Engineer: The target is a Cupin 2 conserved barrel domain-containing protein from Bacteroidota.

Target sequence: MKSTSDSVPAVRLVNSPDGTSNFEIGRIPTLKQMNTTAFWISTTTEEWEKEVHTAPRKQYVVTLKGKIRFKVSNGSTFLIEPGIILLAEDVEGEGHSWKIEEGEQWERLYIPMTDNADDFFIQDSE

Starting nanobody, numbered sequentially along the chain: QVQLVETGGGLVQPGGSLRLSCTASGFLVKNNAFTWYRQAPGKQRELVAVISISGKYTNYTDSVRGRFTISRDNTKNMVYLQMNSLKPEDTAVYYCNVPGMGSWGQGTQVTVSS

The predicted pose of the binder on its target:
């Protein structure tokens, strides 16, 4: 996945209708205004994150450092690293897990989405 | 700013019940999952329960499963932990927390003693 002048690569974690987690590969267009209430930085792994868990809220996750492997309900995986935006939207159901694949820590911004906001995600065609 | 205030703790006999309450305030409180943690003297803080945004999905540490129930009331901006069949090993300070935000309240003491 590579950035263009028009978009940045993204992966969206979602719930399937049966309650399983899944992911979609795509992009977010540049120059779209996105509202949030506040954002913050994290570098730690909390206890609730060490096993399978849901997204605690709908949010963008922007990686500053680290390479992180995510795994969804059917065992499929994807990588998150600087330059790829994660949209964590699997707020119910079975959830996902992740591990730091390279580096010591996952340095990331959490940017909550507001109620009913457009996430501007455009799924890649096959 | 996120603020969390826990209440409802106290001294109770083994087999008794307590209901803990968590008042949460700050941005996006109503759109968040919540957790309860506890910390016994000389031990690290441990996860007790998790509840999803809608309240539809919950999970518990094994030692409390079937005895404790996490719930939420978004209209009152409250999260609860109903604790039944309490045991001496449940003695701890209990904290509610919003996953990923790192803010902690003072907690509420639960003491189970005969």
């Amino acid at each position: 996945m590579k950035s263009t002048s028009d978009s940045v690569p993204a992966v969206r974690l979602v719930n399937s209708p049966d309650g399983t987690s899944n992911f979609e590969i795509g992009r977010i267009p540049t120059l779209k205004q996105m509202n949030t209430t506040a954002f913050w930085i994290s570098t730690t792994t909390e206890e609730w994150e060490k096993e399978v868990h849901t997204a605690p809220r709908k949010q963008y996750v922007v990686t500053l450092k680290g390479k992180i492997r995510f795994k969804v309900s059917n065992g499929s995986t994807f990588l998150i690293e600087p330059g790829i935006i994660l949209l964590a939207e699997d707020v119910e159901g079975e959830g996902h897990s992740w591990k730091i694949e390279e580096g010591e820590q996952w340095e990331r911004l959490y940017i909550p989405m507001t109620d009913n906001a457009d996430d501007f995600f455009i799924q890649d065609s096959e | 700013q996120v603020q969390l205030v826990e209440t409802g703790g106290g001294l109770v006999q083994p087999g008794g019940s307590l209901r803990l309450s968590c008042t949460a305030s700050g941005f996006l409180v109503k759109n968040n999952a919540f957790t309860w943690y506890r910390q016994a003297p000389g031990k690290q803080r441990e996860l007790v329960a998790v509840i999803s945004i809608s309240g539809k999905y919950t999970n518990y540490t094994d030692s409390v499963r079937g005895r404790f129930t996490i719930s939420r009331d978004n209209t009152k901006n409250m999260v609860y932990l109903q604790m039944n069949s309490l045991k001496p090993e449940d003695t701890a300070v209990y904290y509610c927390n919003v996953p990923g935000m790192g803010s902690w309240g003072q907690g509420t003491q639960v003491t189970v003693s005969s």

Analyst: Every structure and binding outcome here is a computer prediction rather than a measurement.

Engineer: What does Y57D do in the binder's CDR2?

Analyst: It ranks worse than the starting sequence. The tyrosine rests against the target's E92 and G93. Aspartate hydrogen-bonds to the G93 backbone but brings a negative charge close to E92, and that repulsion probably outweighs the gain. The binder's N31 also loses its hydrogen bond to the target's D115.

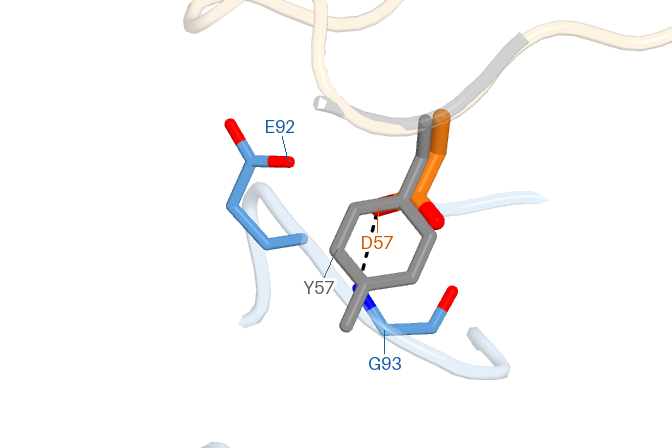
Y57D beside target E92 and G93, with the old side chain gray, the new one orange and target residues blue. Here and below, any dashes link polar atoms that lie close in one sampled model; a bond that most other predictions lack is treated as absent in the text.

Engineer: And N32L, in CDR1?

Analyst: That design ranks far worse. N32 lies against the target's R57 and hydrogen-bonds to it. Leucine is similar in size but cannot make that bond, which may be the trouble. No reliable binding pose emerges, so its own contacts are unknown.

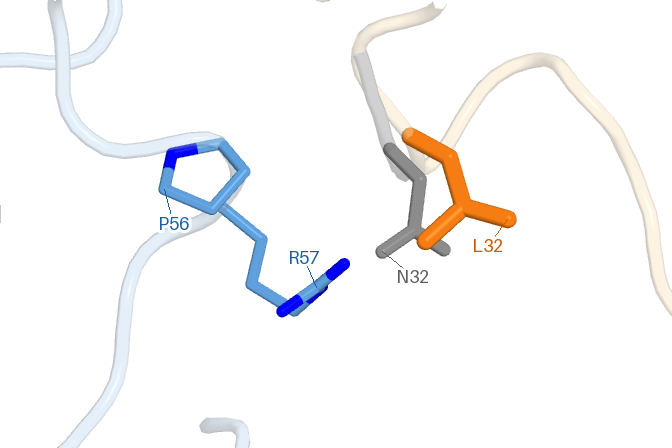
N32L with target P56 and R57.

Engineer: What about N32M/P99M?

Analyst: Far worse, with no dependable placement on the target. Methionine removes the amide that N32 offers the target's R57. In CDR3, it replaces a proline that sits against the target's W48 and P56 and bonds to R57 through its backbone. Either mutation could be responsible.

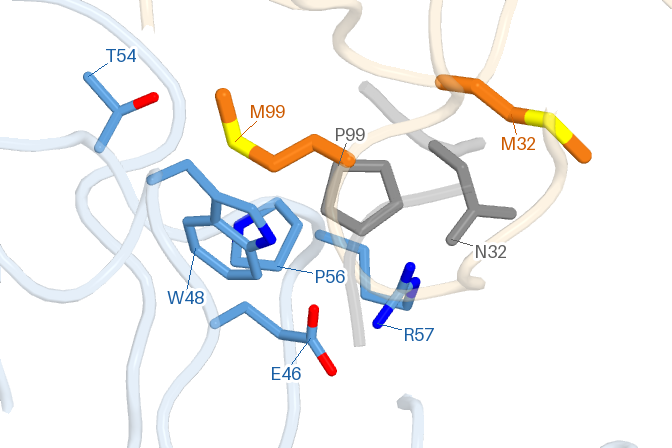
N32M/P99M near target W48, P56 and R57.

Engineer: How does N31Y fare in CDR1?

Analyst: It ranks much worse. The asparagine hydrogen-bonds to the target's D115, and a bulky ring may be unable to reproduce that short polar contact. The predicted pose is too uncertain to say more.

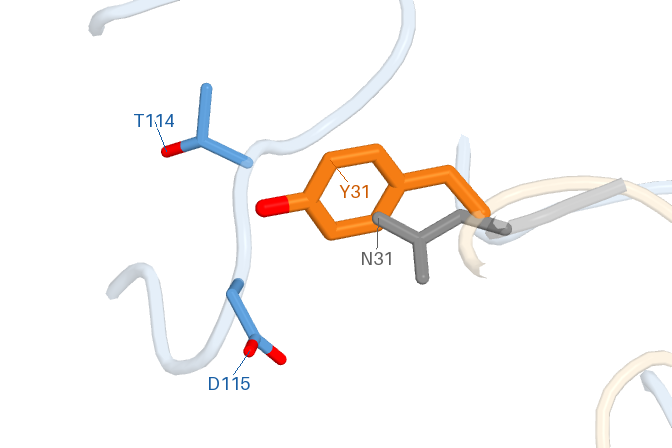
N31Y next to target T114 and D115.

Engineer: Suppose the binder takes N32A.

Analyst: The ranking is worse. Alanine only grazes the target's P56 and R57, giving up asparagine's hydrogen bond and close fit with R57. The neighboring N31 loses its bond to the target's D115 too. With leucine also failing, this suggests that the amide itself matters.

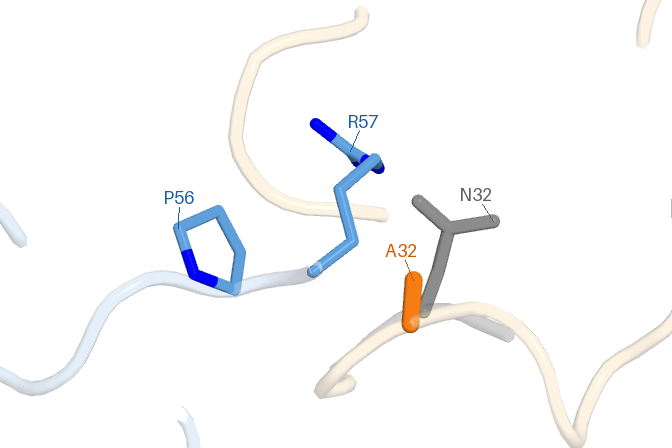
N32A alongside target P56 and R57.

Engineer: What happens with N31D?

Analyst: It ranks worse than the parent sequence. Aspartate keeps the shape of asparagine, but trades a hydrogen bond to the target's D115 for likely repulsion between acids. Farther away, the binder's framework Y37 loses contact with the target's E47.

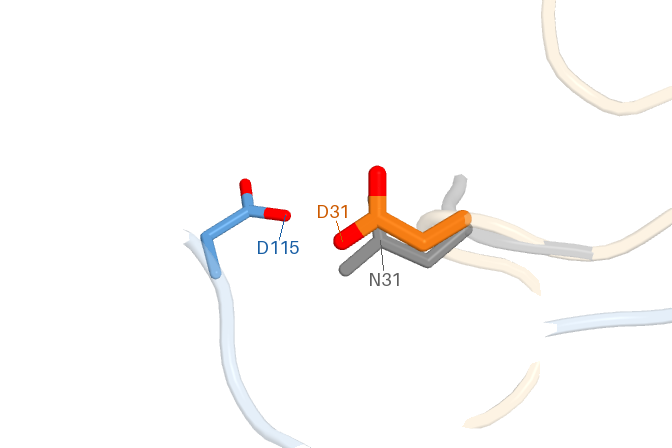
N31D and target D115.

Engineer: What does S54G do in CDR2?

Analyst: This design ranks better and becomes the parent sequence. Serine hydrogen-bonds to the target's E92 through both side chain and backbone, while glycine keeps only the backbone bond. Around it, the binder's K56 settles against E92. Its Y57 leaves E92 and G93 to touch the target's T54 and bond to the backbone of the target's V52. Glycine's flexibility may let the loop seat more comfortably.

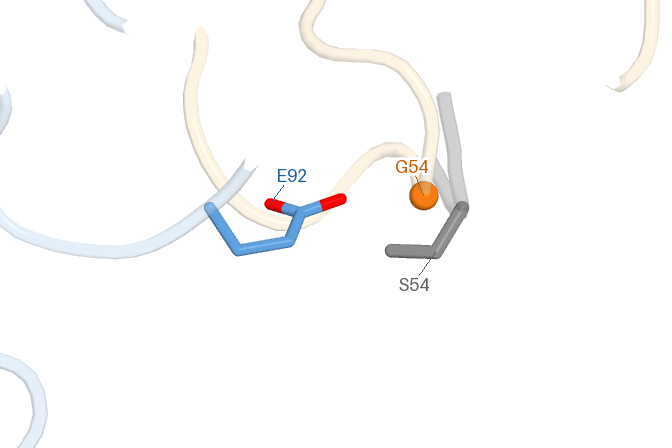
S54G beside target E92.

Engineer: And G54L/G55Y on that background?

Analyst: The pair ranks far worse. L54 retains the backbone bond to the target's E92 and adds side-chain contact, but Y55 hardly reaches E92, losing the backbone bond that G55 makes. The loop may need conformations that glycine adopts easily, though the two mutations can't be separated.

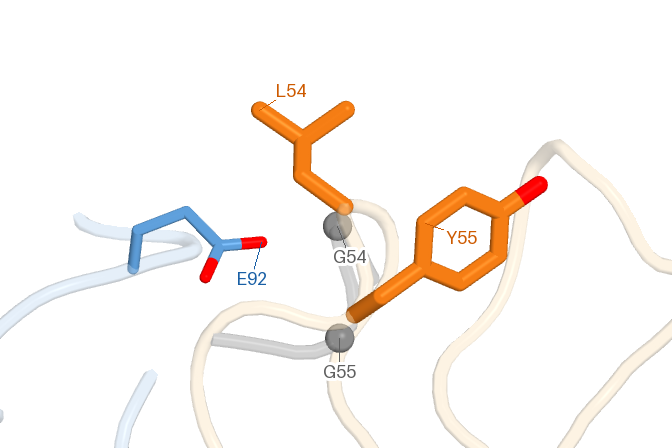
G54L/G55Y with target E92.

Engineer: How about K56L/P99E, spanning CDR2 and CDR3?

Analyst: It ranks far below the parent sequence. L56 still touches the target's E92 and bonds to it through the backbone, but lacks lysine's complementary charge. E99 keeps the backbone bond to the target's R57 and adds a salt bridge, yet abandons the target's W48 and P56 and approaches its acidic E49. The binder's G100 also loses its backbone bonds to the target's W40 and E46. Those losses plausibly outweigh the salt bridge.

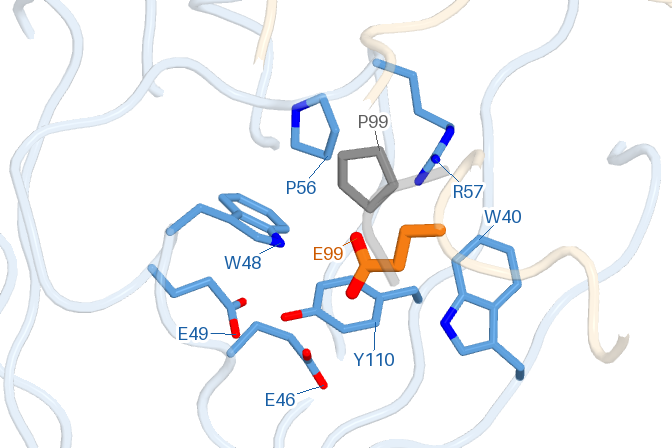
P99E among target W40, E46, W48, E49, P56 and R57.

Engineer: What about P99A alone?

Analyst: The ranking is essentially unchanged, so the parent sequence keeps its proline. Alanine loses contact with the target's P56 but still touches W48 and keeps the backbone bond to R57. The ring appears dispensable when a small nonpolar residue takes its place.

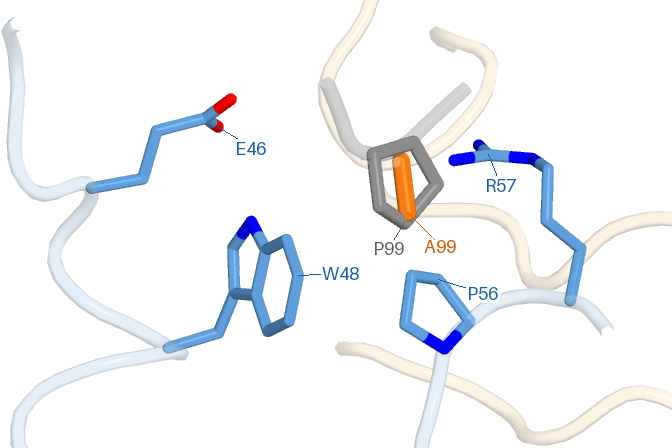
P99A near target W48, P56 and R57.

Engineer: What comes of G54Y/V98N?

Analyst: A far worse ranking. Y54 keeps the backbone bond to the target's E92 and leans on V91 and E92. In CDR3, N98 only brushes the target's R57, as valine does. These contacts don't explain the drop. Losing glycine could strain CDR2, or the polar N98 could unsettle CDR3.

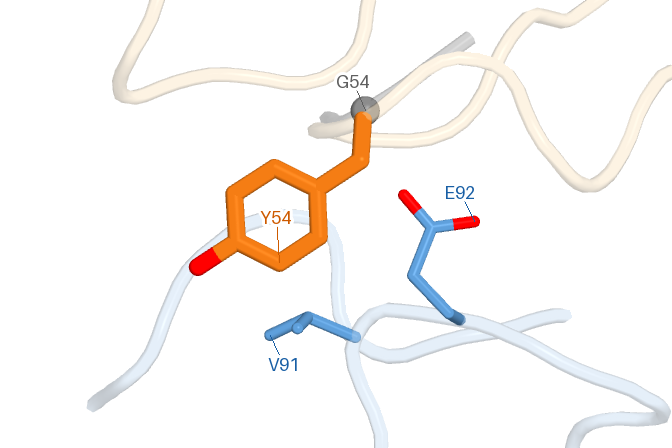
G54Y beside target V91 and E92.

Engineer: And L28P/V29S, in CDR1?

Analyst: It ranks better, and both mutations carry forward. Neither position touches the target consistently before or after, so contacts offer no explanation. Proline may stiffen the loop, or shedding greasy side chains may help, but neither mutation can be credited alone.

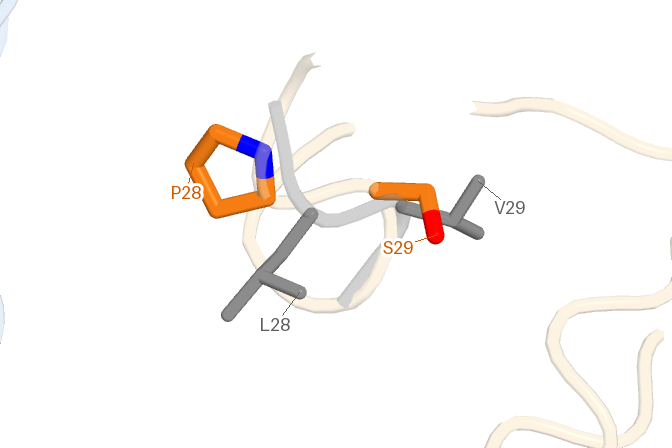
L28P/V29S, with no target residue near enough to draw.

Engineer: What does Y57Q/G100D do?

Analyst: This also ranks better, giving a new parent sequence. Where Y57 touches the target's T54 and G93, glutamine lies against E92 and G93 without the charge that aspartate brings. In CDR3, D100 preserves glycine's backbone bonds to the target's W40 and E46 and adds contact with Y110. The pair wins even though D100 sits near the target's acidic E46 and E49, and the binder's K56 loses a backbone bond to E92. Which mutation drives the gain is unresolved.

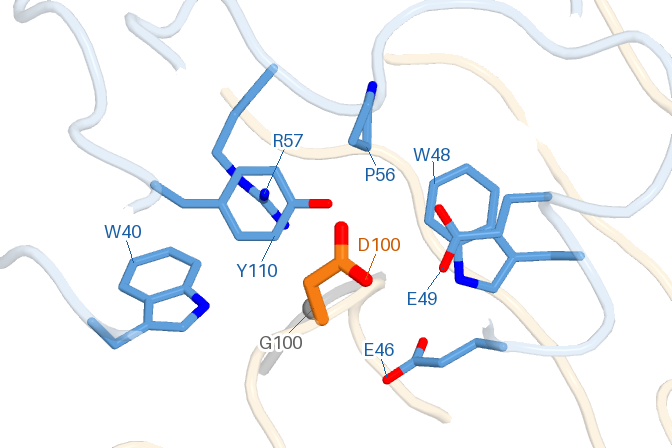
G100D among target W40, E46, E49, R57 and Y110.

Engineer: How does I53V fare in CDR2?

Analyst: It ranks better and joins the parent sequence. Isoleucine touches the target's P56, R57 and V91, whereas valine keeps only the hydrophobic contact with V91. The shorter side chain may relieve crowding near R57, which in this design forms a salt bridge with the binder's D100.

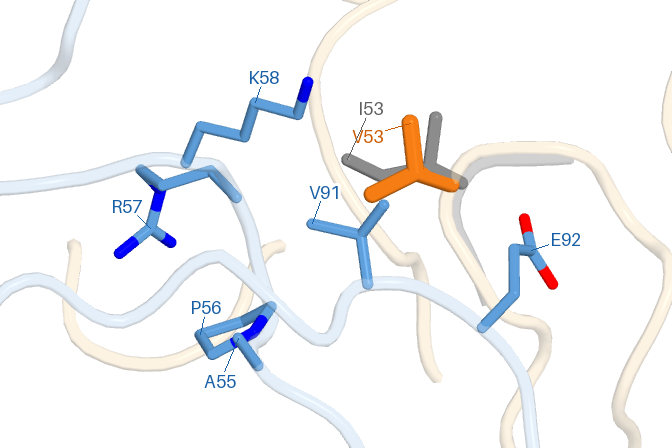
I53V near target P56, R57 and V91.

Engineer: What about D100Y?

Analyst: That one ranks far worse. Tyrosine spreads across the target's W48, E49, P56 and Y110 and hydrogen-bonds to E49 and Y110. It keeps the backbone bond to E46, but loses the one to W40 along with the salt bridge to R57. Since both glycine and aspartate can bond to W40, the large ring probably displaces the backbone.

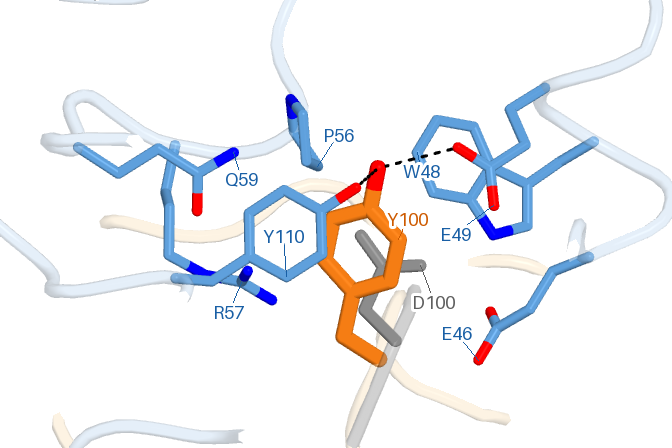
D100Y among target E46, W48, E49, P56, R57 and Y110.

Engineer: And N32R/G55P?

Analyst: It ranks much worse, and no trustworthy pose is found. Arginine would put a positive charge by the target's R57, where N32 makes its hydrogen bond. Proline would constrain CDR2 at a glycine that now only skims the target's E92. Either could be disruptive.

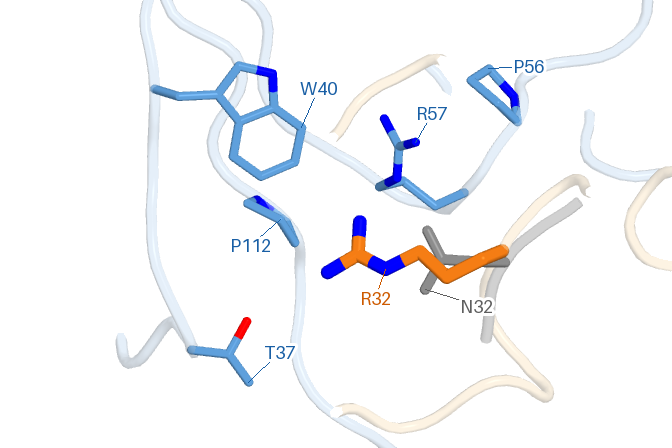
N32R laid onto the earlier design's pose, near target T37, W40, P56, R57 and P112.

Engineer: What happens with N31I/Q57H?

Analyst: The design ranks worse. Isoleucine cannot make N31's hydrogen bond to the target's D115 and has only glancing contact with P56 and R57. H57 gives up glutamine's fit against the target's E92 and G93, instead touching T54 and bonding to the G93 backbone. The binder's D100 gains contact with the target's W48. Losing the D115 bond fits the other results at position 31, though histidine may contribute.

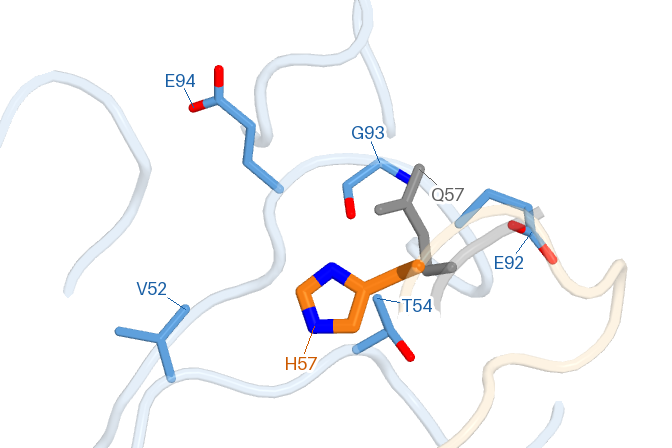
Q57H near target T54, E92 and G93.

Engineer: Which design is best overall?

Analyst: The one carrying L28P/V29S/I53V/S54G/Y57Q/G100D. It ranks far better than the start, with a confidently predicted interface.

Its sequence: QVQLVETGGGLVQPGGSLRLSCTASGFPSKNNAFTWYRQAPGKQRELVAVISVGGKQTNYTDSVRGRFTISRDNTKNMVYLQMNSLKPEDTAVYYCNVPDMGSWGQGTQVTVSS

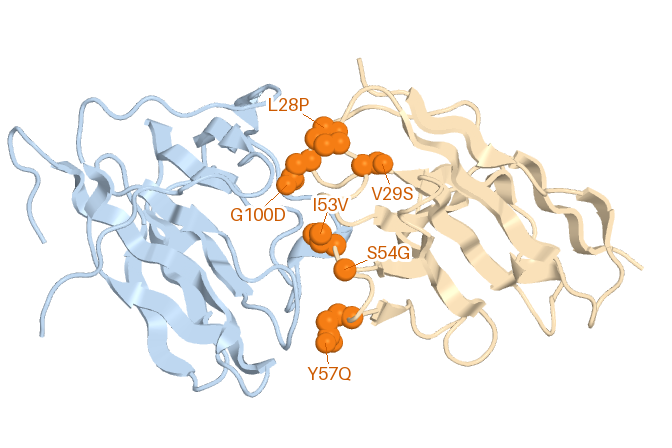
The final complex, with the target pale blue, the binder pale orange and side chains that differ from the start as orange spheres.

Engineer: So what does this target want from a binder?

Analyst: In CDR1, the predictions favor K30 for a salt bridge and N31 for a hydrogen bond to the target's D115, with N32 bonding to its R57 and A33 pairing backbones with its P56. Every design that replaces either asparagine ranks worse. P28 and S29 are favored together, and P28 ends up touching the target's T37.

In CDR2, they favor a compact valine at 53 against the target's V91 and glycines at 54 and 55. The binder's S52, G54 backbone, K56 and neutral Q57 gather around the target's E92.

In CDR3, they favor proline or alanine at 99 against the target's W48, which the binder's T35 and L47 also touch. Position 100 suits a small residue whose backbone can bond to the target's W40 and E46, with aspartate also reaching R57 and Y110, while M101 rests on W40.

The predictions disfavor acids facing the target's D115 or E92, and bulky residues that add contact at the expense of backbone hydrogen bonds.